Client: What surface does the binder cover on this bacterial cupin type-2 domain-containing protein?

Target: MNKEAVDQLFKAGEPNPYGEFFTGQTFLTNLTDTPDGSAGIGVVTFEPGARNNWHIHHDGYQILLVTGGLGWYQEAGQPAQALKKGDVAVTHDGVKHWHGAQADSWFEHIAITAGTPEWLEAVSDAEYTQL

Starting binder: QLKRARFIVMVRDGNGHTALVSFEDEKEALEVAKRMAEKFKDSPDVRVHLAIFKKPITSKEFLEILRKLKEELRKEPFTPKAELTIIVID

Folding the sequences together gives this model.
Amino acid sequence: MNKEAVDQLFKAGEPNPYGEFFTGQTFLTNLTDTPDGSAGIGVVTFEPGARNNWHIHHDGYQILLVTGGLGWYQEAGQPAQALKKGDVAVTHDGVKHWHGAQADSWFEHIAITAGTPEWLEAVSDAEYTQL
Amino acid sequence: QLKRARFIVMVRDGNGHTALVSFEDEKEALEVAKRMAEKFKDSPDVRVHLAIFKKPITSKEFLEILRKLKEELRKEPFTPKAELTIIVID
Repeated sequence: MNKEAVDQLFKAGEPNPYGEFFTGQTFLTNLTDTPDGSAGIGVVTFEPGARNNWHIHHDGYQILLVTGGLGWYQEAGQPAQALKKGDVAVTHDGVKHWHGAQADSWFEHIAITAGTPEWLEAVSDAEYTQL
Repeated sequence: QLKRARFIVMVRDGNGHTALVSFEDEKEALEVAKRMAEKFKDSPDVRVHLAIFKKPITSKEFLEILRKLKEELRKEPFTPKAELTIIVID
């Protein structure tokens, strides 16, 4: 299975250099920064079951625009939310969260990210498989 | 409540984008910092730093310190007296 099997709106990215903070294989394409430099815009593609660690965006936010596949988004203390093409998830300043692919699907989204991400613990297989 | 830690690994790129991860254990922090530096070895504008504090600090408090000293950290390793040591990992 390669990244070409994903229904992608954008060119597939390179292996994610921040993969240390992800479970499973992901790919990242940096698109652009906003004109004032306050946010970065990129595309992340997740293989089935892949996901990032819990994390927080300090003094910022993250907006996910789902472009393909099926994903999960979860804020700490809340149930996970299923995501599909066309969905939008917004993470506010200081909110601990994670996102990634569902177990049987690739997942692709645009991320608009401001502030400084702090990477926390991984989402364990035990925690993930209960979704 | 933000977690307090003595060891913070920071990855900074040439555009000023920064990512952090905090550790309670120095050996773990150093190992992660070295793996990140290896991942970015072909990206000369990316710097990996290990910040070491005598007393635990939140990532938000760390970011305030960095904001004040941003120019120095982008260009040179820097060790404030007694409270903070920052090591560039190559």

Consultant: The binder's second strand pairs with the target's strand at P117 and W119. Its first helix covers the target loop bearing P17, Y18, E20 and F21, and its second lies over target H58, T116 and E118. All structures and binding changes here are computed predictions, not observations.

Client: What does L2D/V21K do?

Consultant: Predicted binding is about level, so the starting design remains the parent, our best so far. Binder position 2 makes no steady contact either way. K21 keeps valine's packing on target F21 and W119 and adds a hydrogen bond to target L120's backbone, but polar contacts disappear elsewhere.

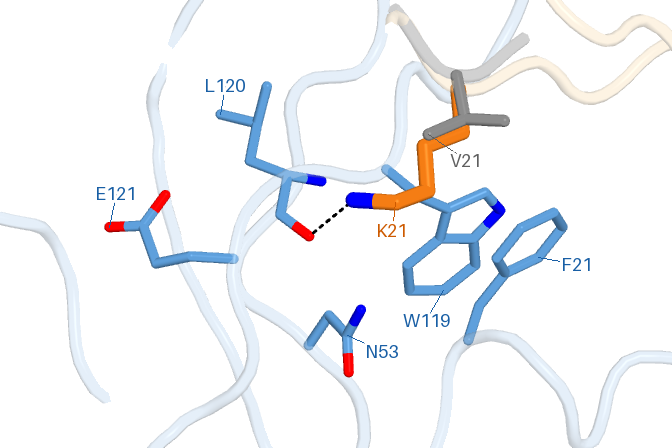
V21K near target F21, W119 and L120, with the old side chain gray, the new one orange and target residues blue. Here and below, any dashes link polar atoms that lie close in one sampled model; the discussion ignores those that don't recur across predictions.

Client: And V21L/F40W?

Consultant: That is predicted to diminish binding. Leucine keeps valine's partners, but the bulkier tryptophan holds only target P17, giving up Y18. Binder V11 and M36 also lose Y18, which may explain the cost.

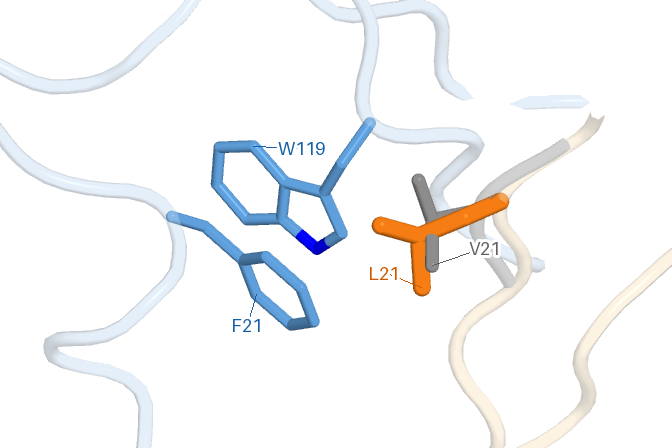
V21L beside target F21 and W119.

Client: What about L20M/V21F?

Consultant: It is expected to be a weaker binder. Methionine keeps leucine's contacts and the new ring adds target Y18, but the binder shifts, and its second helix loses links to target D59, T116 and E118.

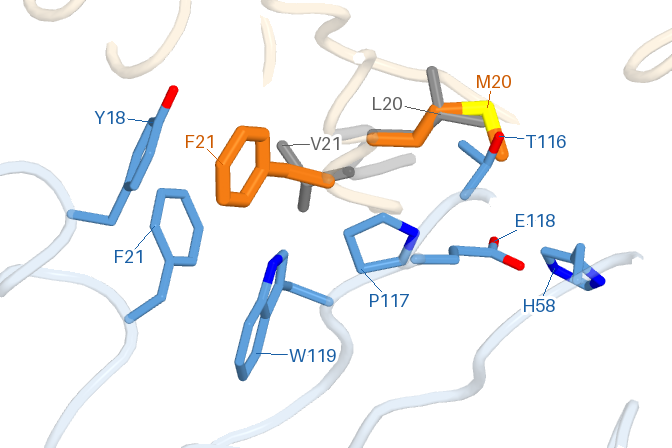
L20M/V21F with target Y18, F21 and T116 through W119.

Client: How does S22N/M36L fare?

Consultant: A predicted loss. Asparagine preserves serine's hydrogen bond to target E118. Methionine lies against target Y18, E20 and F21, whereas the shorter leucine reaches only E20. Either substitution could be responsible.

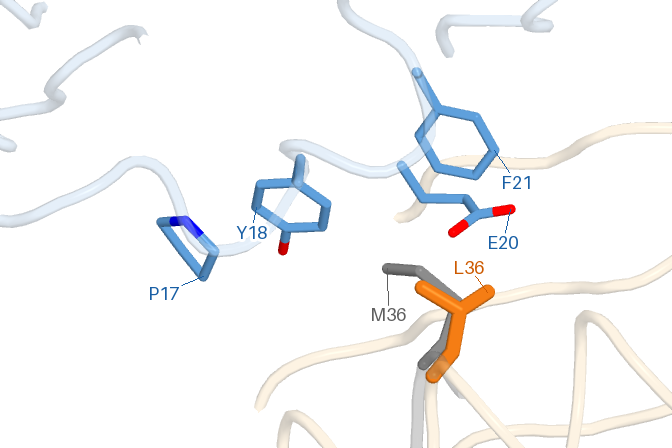
M36L facing target Y18, E20 and F21.

Client: And A19I/R35F?

Consultant: This pair is predicted to diminish binding. Isoleucine nestles against target Y18, F21, P117 and W119, where alanine makes only glancing contact. However, phenylalanine cannot replace arginine's salt bridge to target E20, and some neighboring packing goes too.

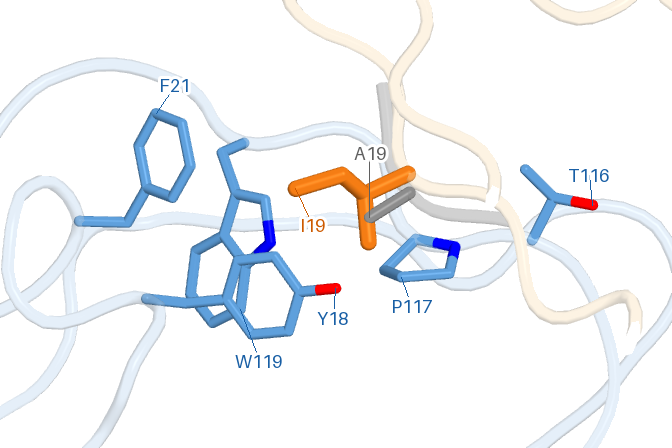
A19I among target Y18, F21, P117 and W119.

Client: What happens with N15K/T18V?

Consultant: A predicted gain, making this the parent. Position 15 stays without a steady partner, and valine, a nonpolar match for threonine's shape, still rests on target T116. The benefit may be indirect: binder R4 forms a salt bridge with target E118, and binder S22 extends the backbone pairing at target W119.

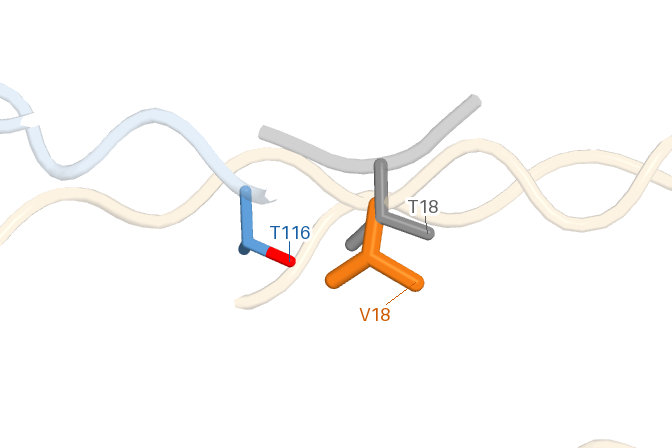
T18V against target T116.

Client: And F62Y/L63I?

Consultant: It is expected to be a much weaker binder. Phenylalanine contacts target H58 and E118, while tyrosine hydrogen-bonds to E118 but leaves H58. Isoleucine keeps leucine's H58 contact. The added hydroxyl or altered branching may fit poorly here.

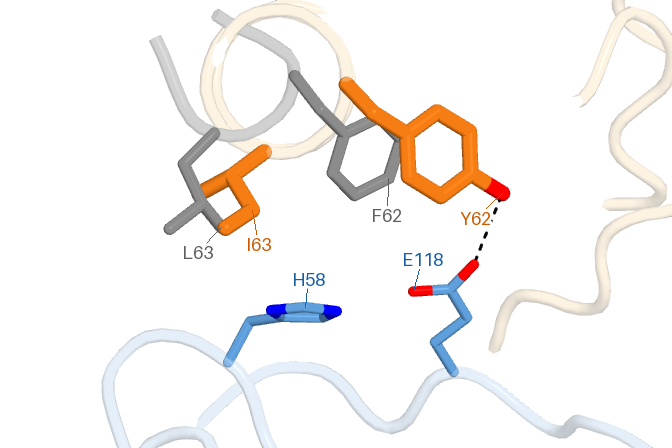
F62Y/L63I beside target H58 and E118.

Client: What about F62V/L66I?

Consultant: A large predicted loss. Valine retains the ring's partners, and isoleucine turns a grazing contact into packing on target H58 and T116, though binder L20 loses T116. Contacts hardly explain the size. Both newcomers branch near the backbone, which helices tend to disfavor.

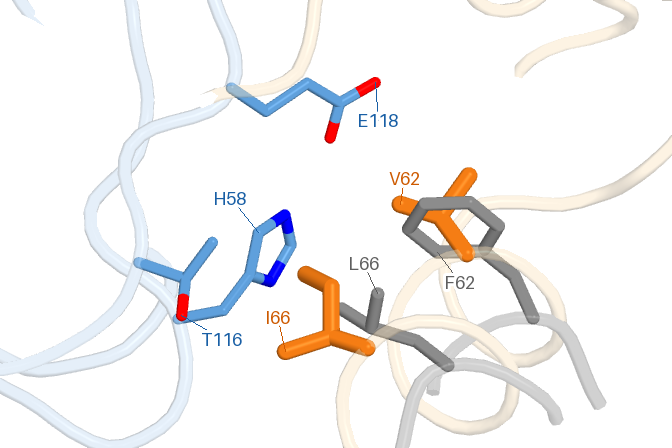
F62V/L66I with target H58, T116 and E118.

Client: How about L20E/S22T/K70M?

Consultant: That is predicted to diminish binding sharply, and no reliable bound arrangement emerges. In the parent, L20 lies on target T116 and E118, S22 hydrogen-bonds to E118, and K70 to T116. Glutamate could repel E118, and methionine cannot replace lysine's bond, but these are inferences.

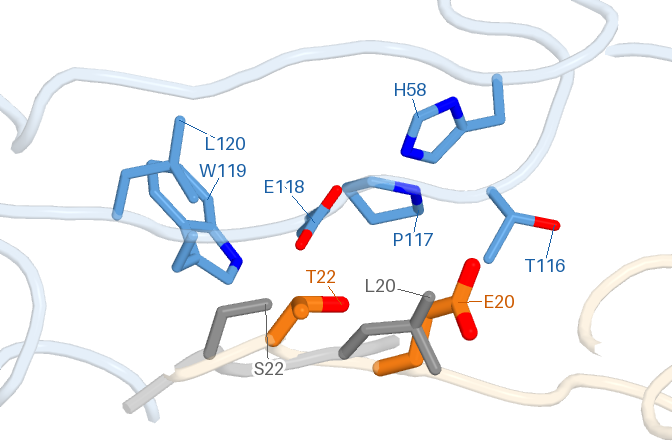
L20E/S22T laid onto the parent's pose, near target T116, E118 and W119.

Client: And L20F/V21K?

Consultant: This is expected to be a stronger binder and becomes the parent. Phenylalanine keeps leucine's backbone pairing and extends its packing from target T116 and E118 to H58 and P117. Lysine's long stem covers target F21 and W119, as valine does. Since V21K appears in a neutral round earlier, the ring is the likelier contributor.

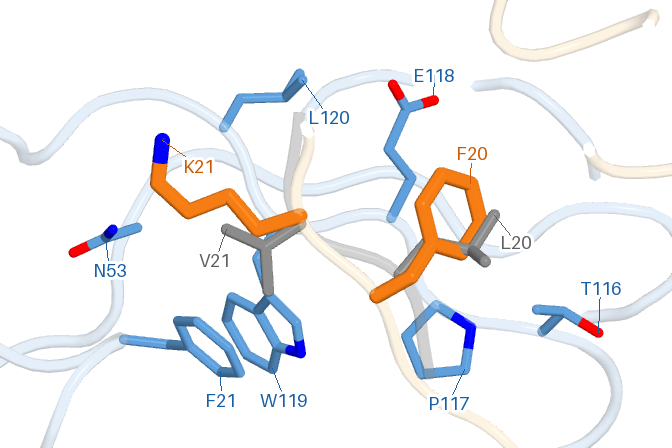
L20F/V21K with target F21 and T116 through L120.

Client: What does F20L/K39L/S59A do?

Consultant: It brings a large predicted loss. Leucine at 20 keeps the backbone pairing but packs only on target E118. Binder L39 merely grazes target P17, where lysine rests, and alanine lacks serine's hydroxyl for bonding to E118. All three may contribute.

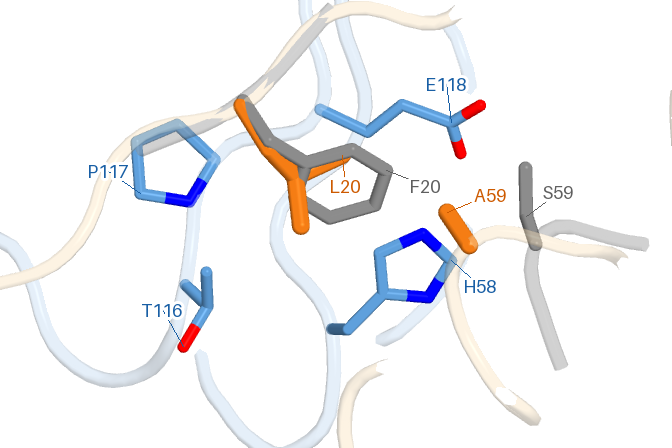
F20L/S59A near target H58, T116, P117 and E118.

Client: And K15Q/F20L/K39R?

Consultant: A predicted loss. Glutamine, like lysine, only brushes target D33, and arginine moves from target P17 to G19. Leucine again lacks the ring's packing on target H58 and P117, a plausible shared cause.

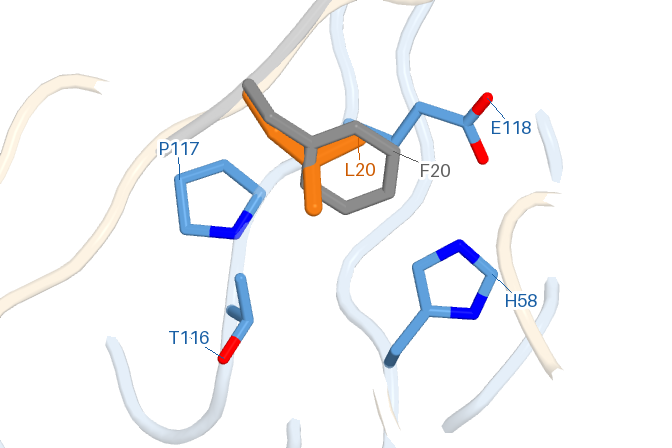
F20L beside target H58, T116, P117 and E118.

Client: What about A19L/F20M/L63I?

Consultant: It is expected to be a weaker binder. Leucine at 19 adds target Y18, F21 and W119, and I63 keeps its predecessor's partners. Methionine, though, packs only on target E118, suggesting that bulk next door does not replace the ring.

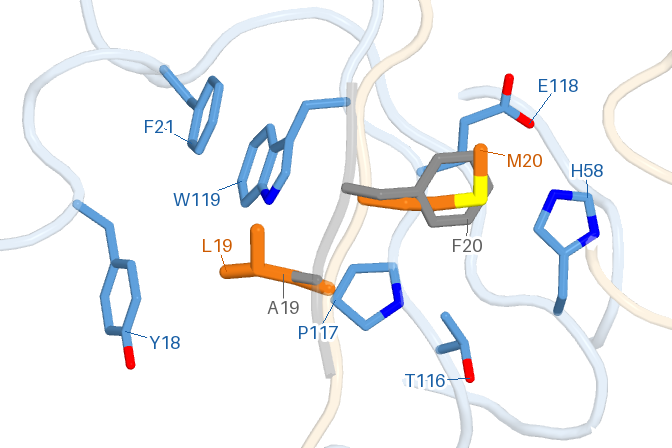
A19L/F20M with target Y18, F21, H58, P117 and E118.

Client: And A19S/M36L?

Consultant: Predicted binding is essentially unchanged, so the parent stays. Serine sits on target P117 as alanine does. Leucine gives up target Y18 but keeps E20 and F21, apparently at little cost.

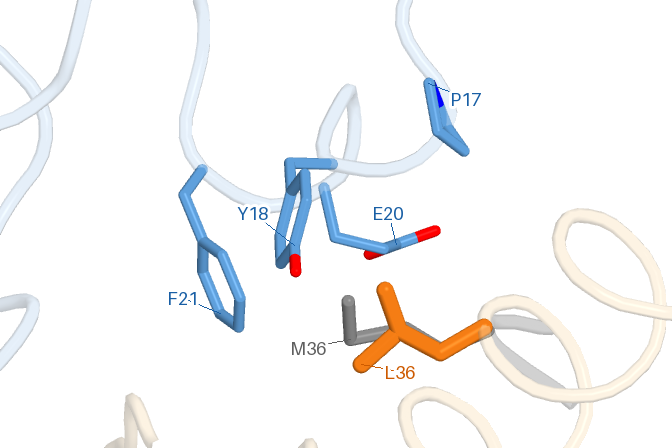
M36L near target Y18, E20 and F21.

Client: How does S22K/M36L/S43Y fare?

Consultant: It is predicted to boost binding and becomes the parent. Serine at 22 only skims target W119, whereas lysine forms a salt bridge with target E118. Tyrosine reaches target P17 from a previously unengaged loop position, and rings suit proline's flat face. L36 again drops target Y18, so the other two seem likelier contributors.

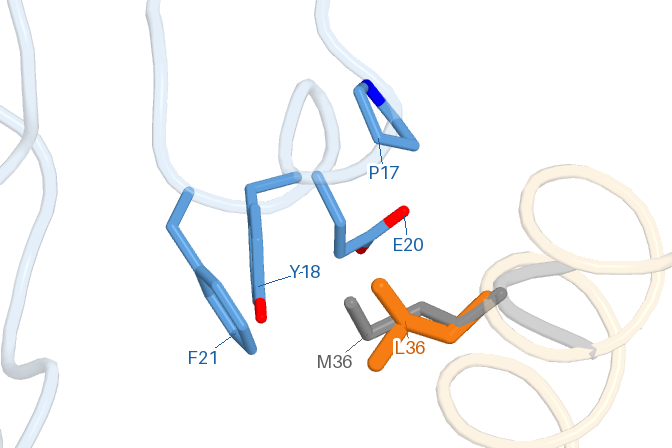
M36L against target P17, Y18, E20 and F21.

Client: And K15R/F20E?

Consultant: A predicted loss. Arginine turns a fleeting touch on target D33 into a salt bridge. Glutamate keeps the backbone pairing but surrenders most of the ring's packing and puts negative charge beside target E118, which probably outweighs that bridge.

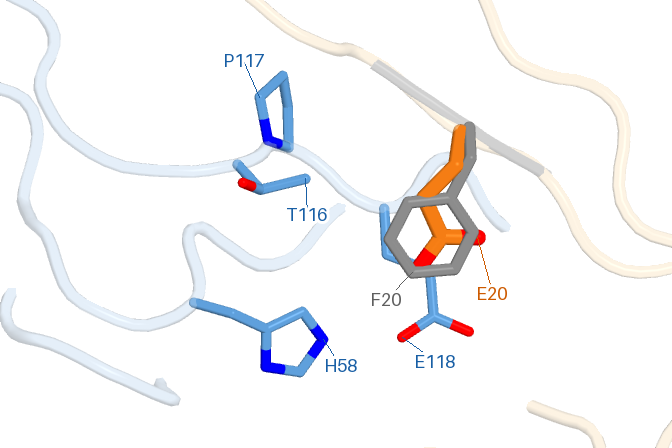
F20E near target H58, T116, P117 and E118.

Client: What about L36A/L63V?

Consultant: Little predicted change, and the parent stands. Alanine loses target E20 and F21, but binder R35 and V32 pick up packing on them, perhaps compensating. Valine keeps leucine's contacts with target H58 and T116, so branching near the backbone is tolerable here.

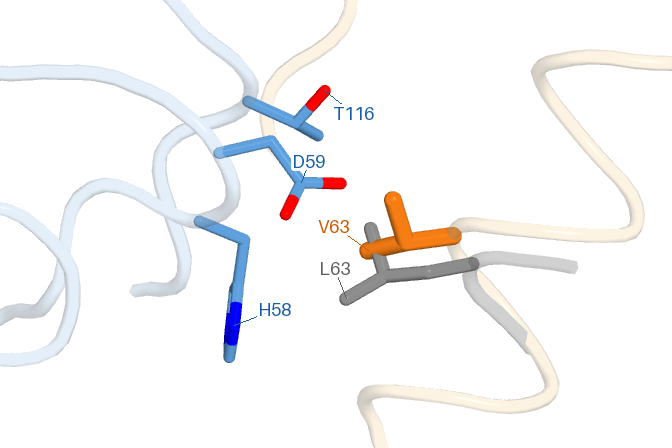
L63V beside target H58, D59 and T116.

Client: And L36I/Y43R?

Consultant: Predicted binding holds steady, so neither is kept. Isoleucine retains target E20 and F21. Arginine trades tyrosine's P17 contact for packing on target E14 and a hydrogen bond to the backbone of target P15, seemingly an even exchange.

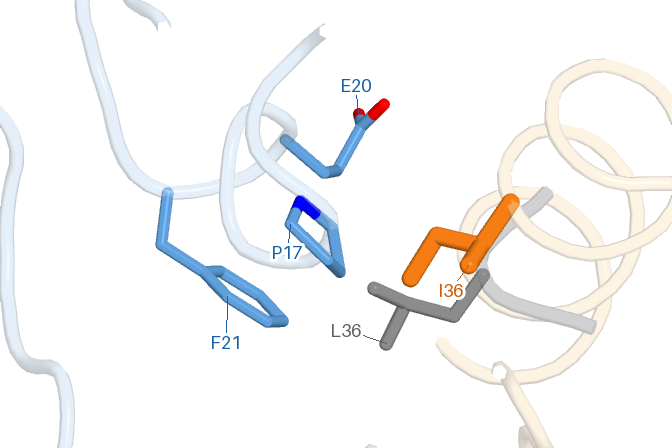
L36I with target P17, E20 and F21.

Client: Which design is best overall?

Consultant: The one carrying N15K/T18V/L20F/V21K/S22K/M36L/S43Y. It is expected to be a much stronger binder than the start, with a confidently modelled interface.

Final binder: QLKRARFIVMVRDGKGHVAFKKFEDEKEALEVAKRLAEKFKDYPDVRVHLAIFKKPITSKEFLEILRKLKEELRKEPFTPKAELTIIVID

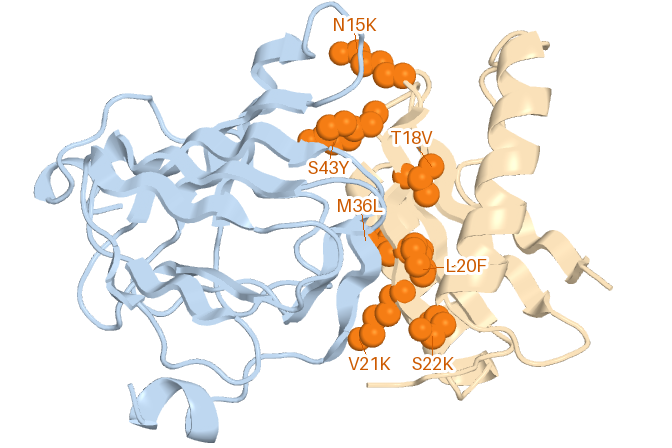
The whole final complex, with the target pale blue, the binder pale orange and side chains changed from the start as orange spheres.

Client: So what does this target want?

Consultant: The predictions favor a strand paired with target P117 and W119, with phenylalanine at binder position 20 spanning target H58, T116, P117 and E118. Beside it, they favor valine at 18 on target T116, lysine at 21 across target F21 and W119, and lysine at 22 to meet the charge of target E118.

On the binder's helices, they support keeping R35 opposite target E20, F40 on target P17 and Y18, S59 bonded to target E118, and F62. Binder position 43 accepts tyrosine or arginine, 36 tolerates several nonpolar sizes, and 63 accepts leucine or valine.

They argue against acidic or aliphatic replacements for binder F20, and against replacing F62. Enlarging binder A19 adds contacts but appears only in predicted losses. Because substitutions always come in groups, each single-position preference remains an inference.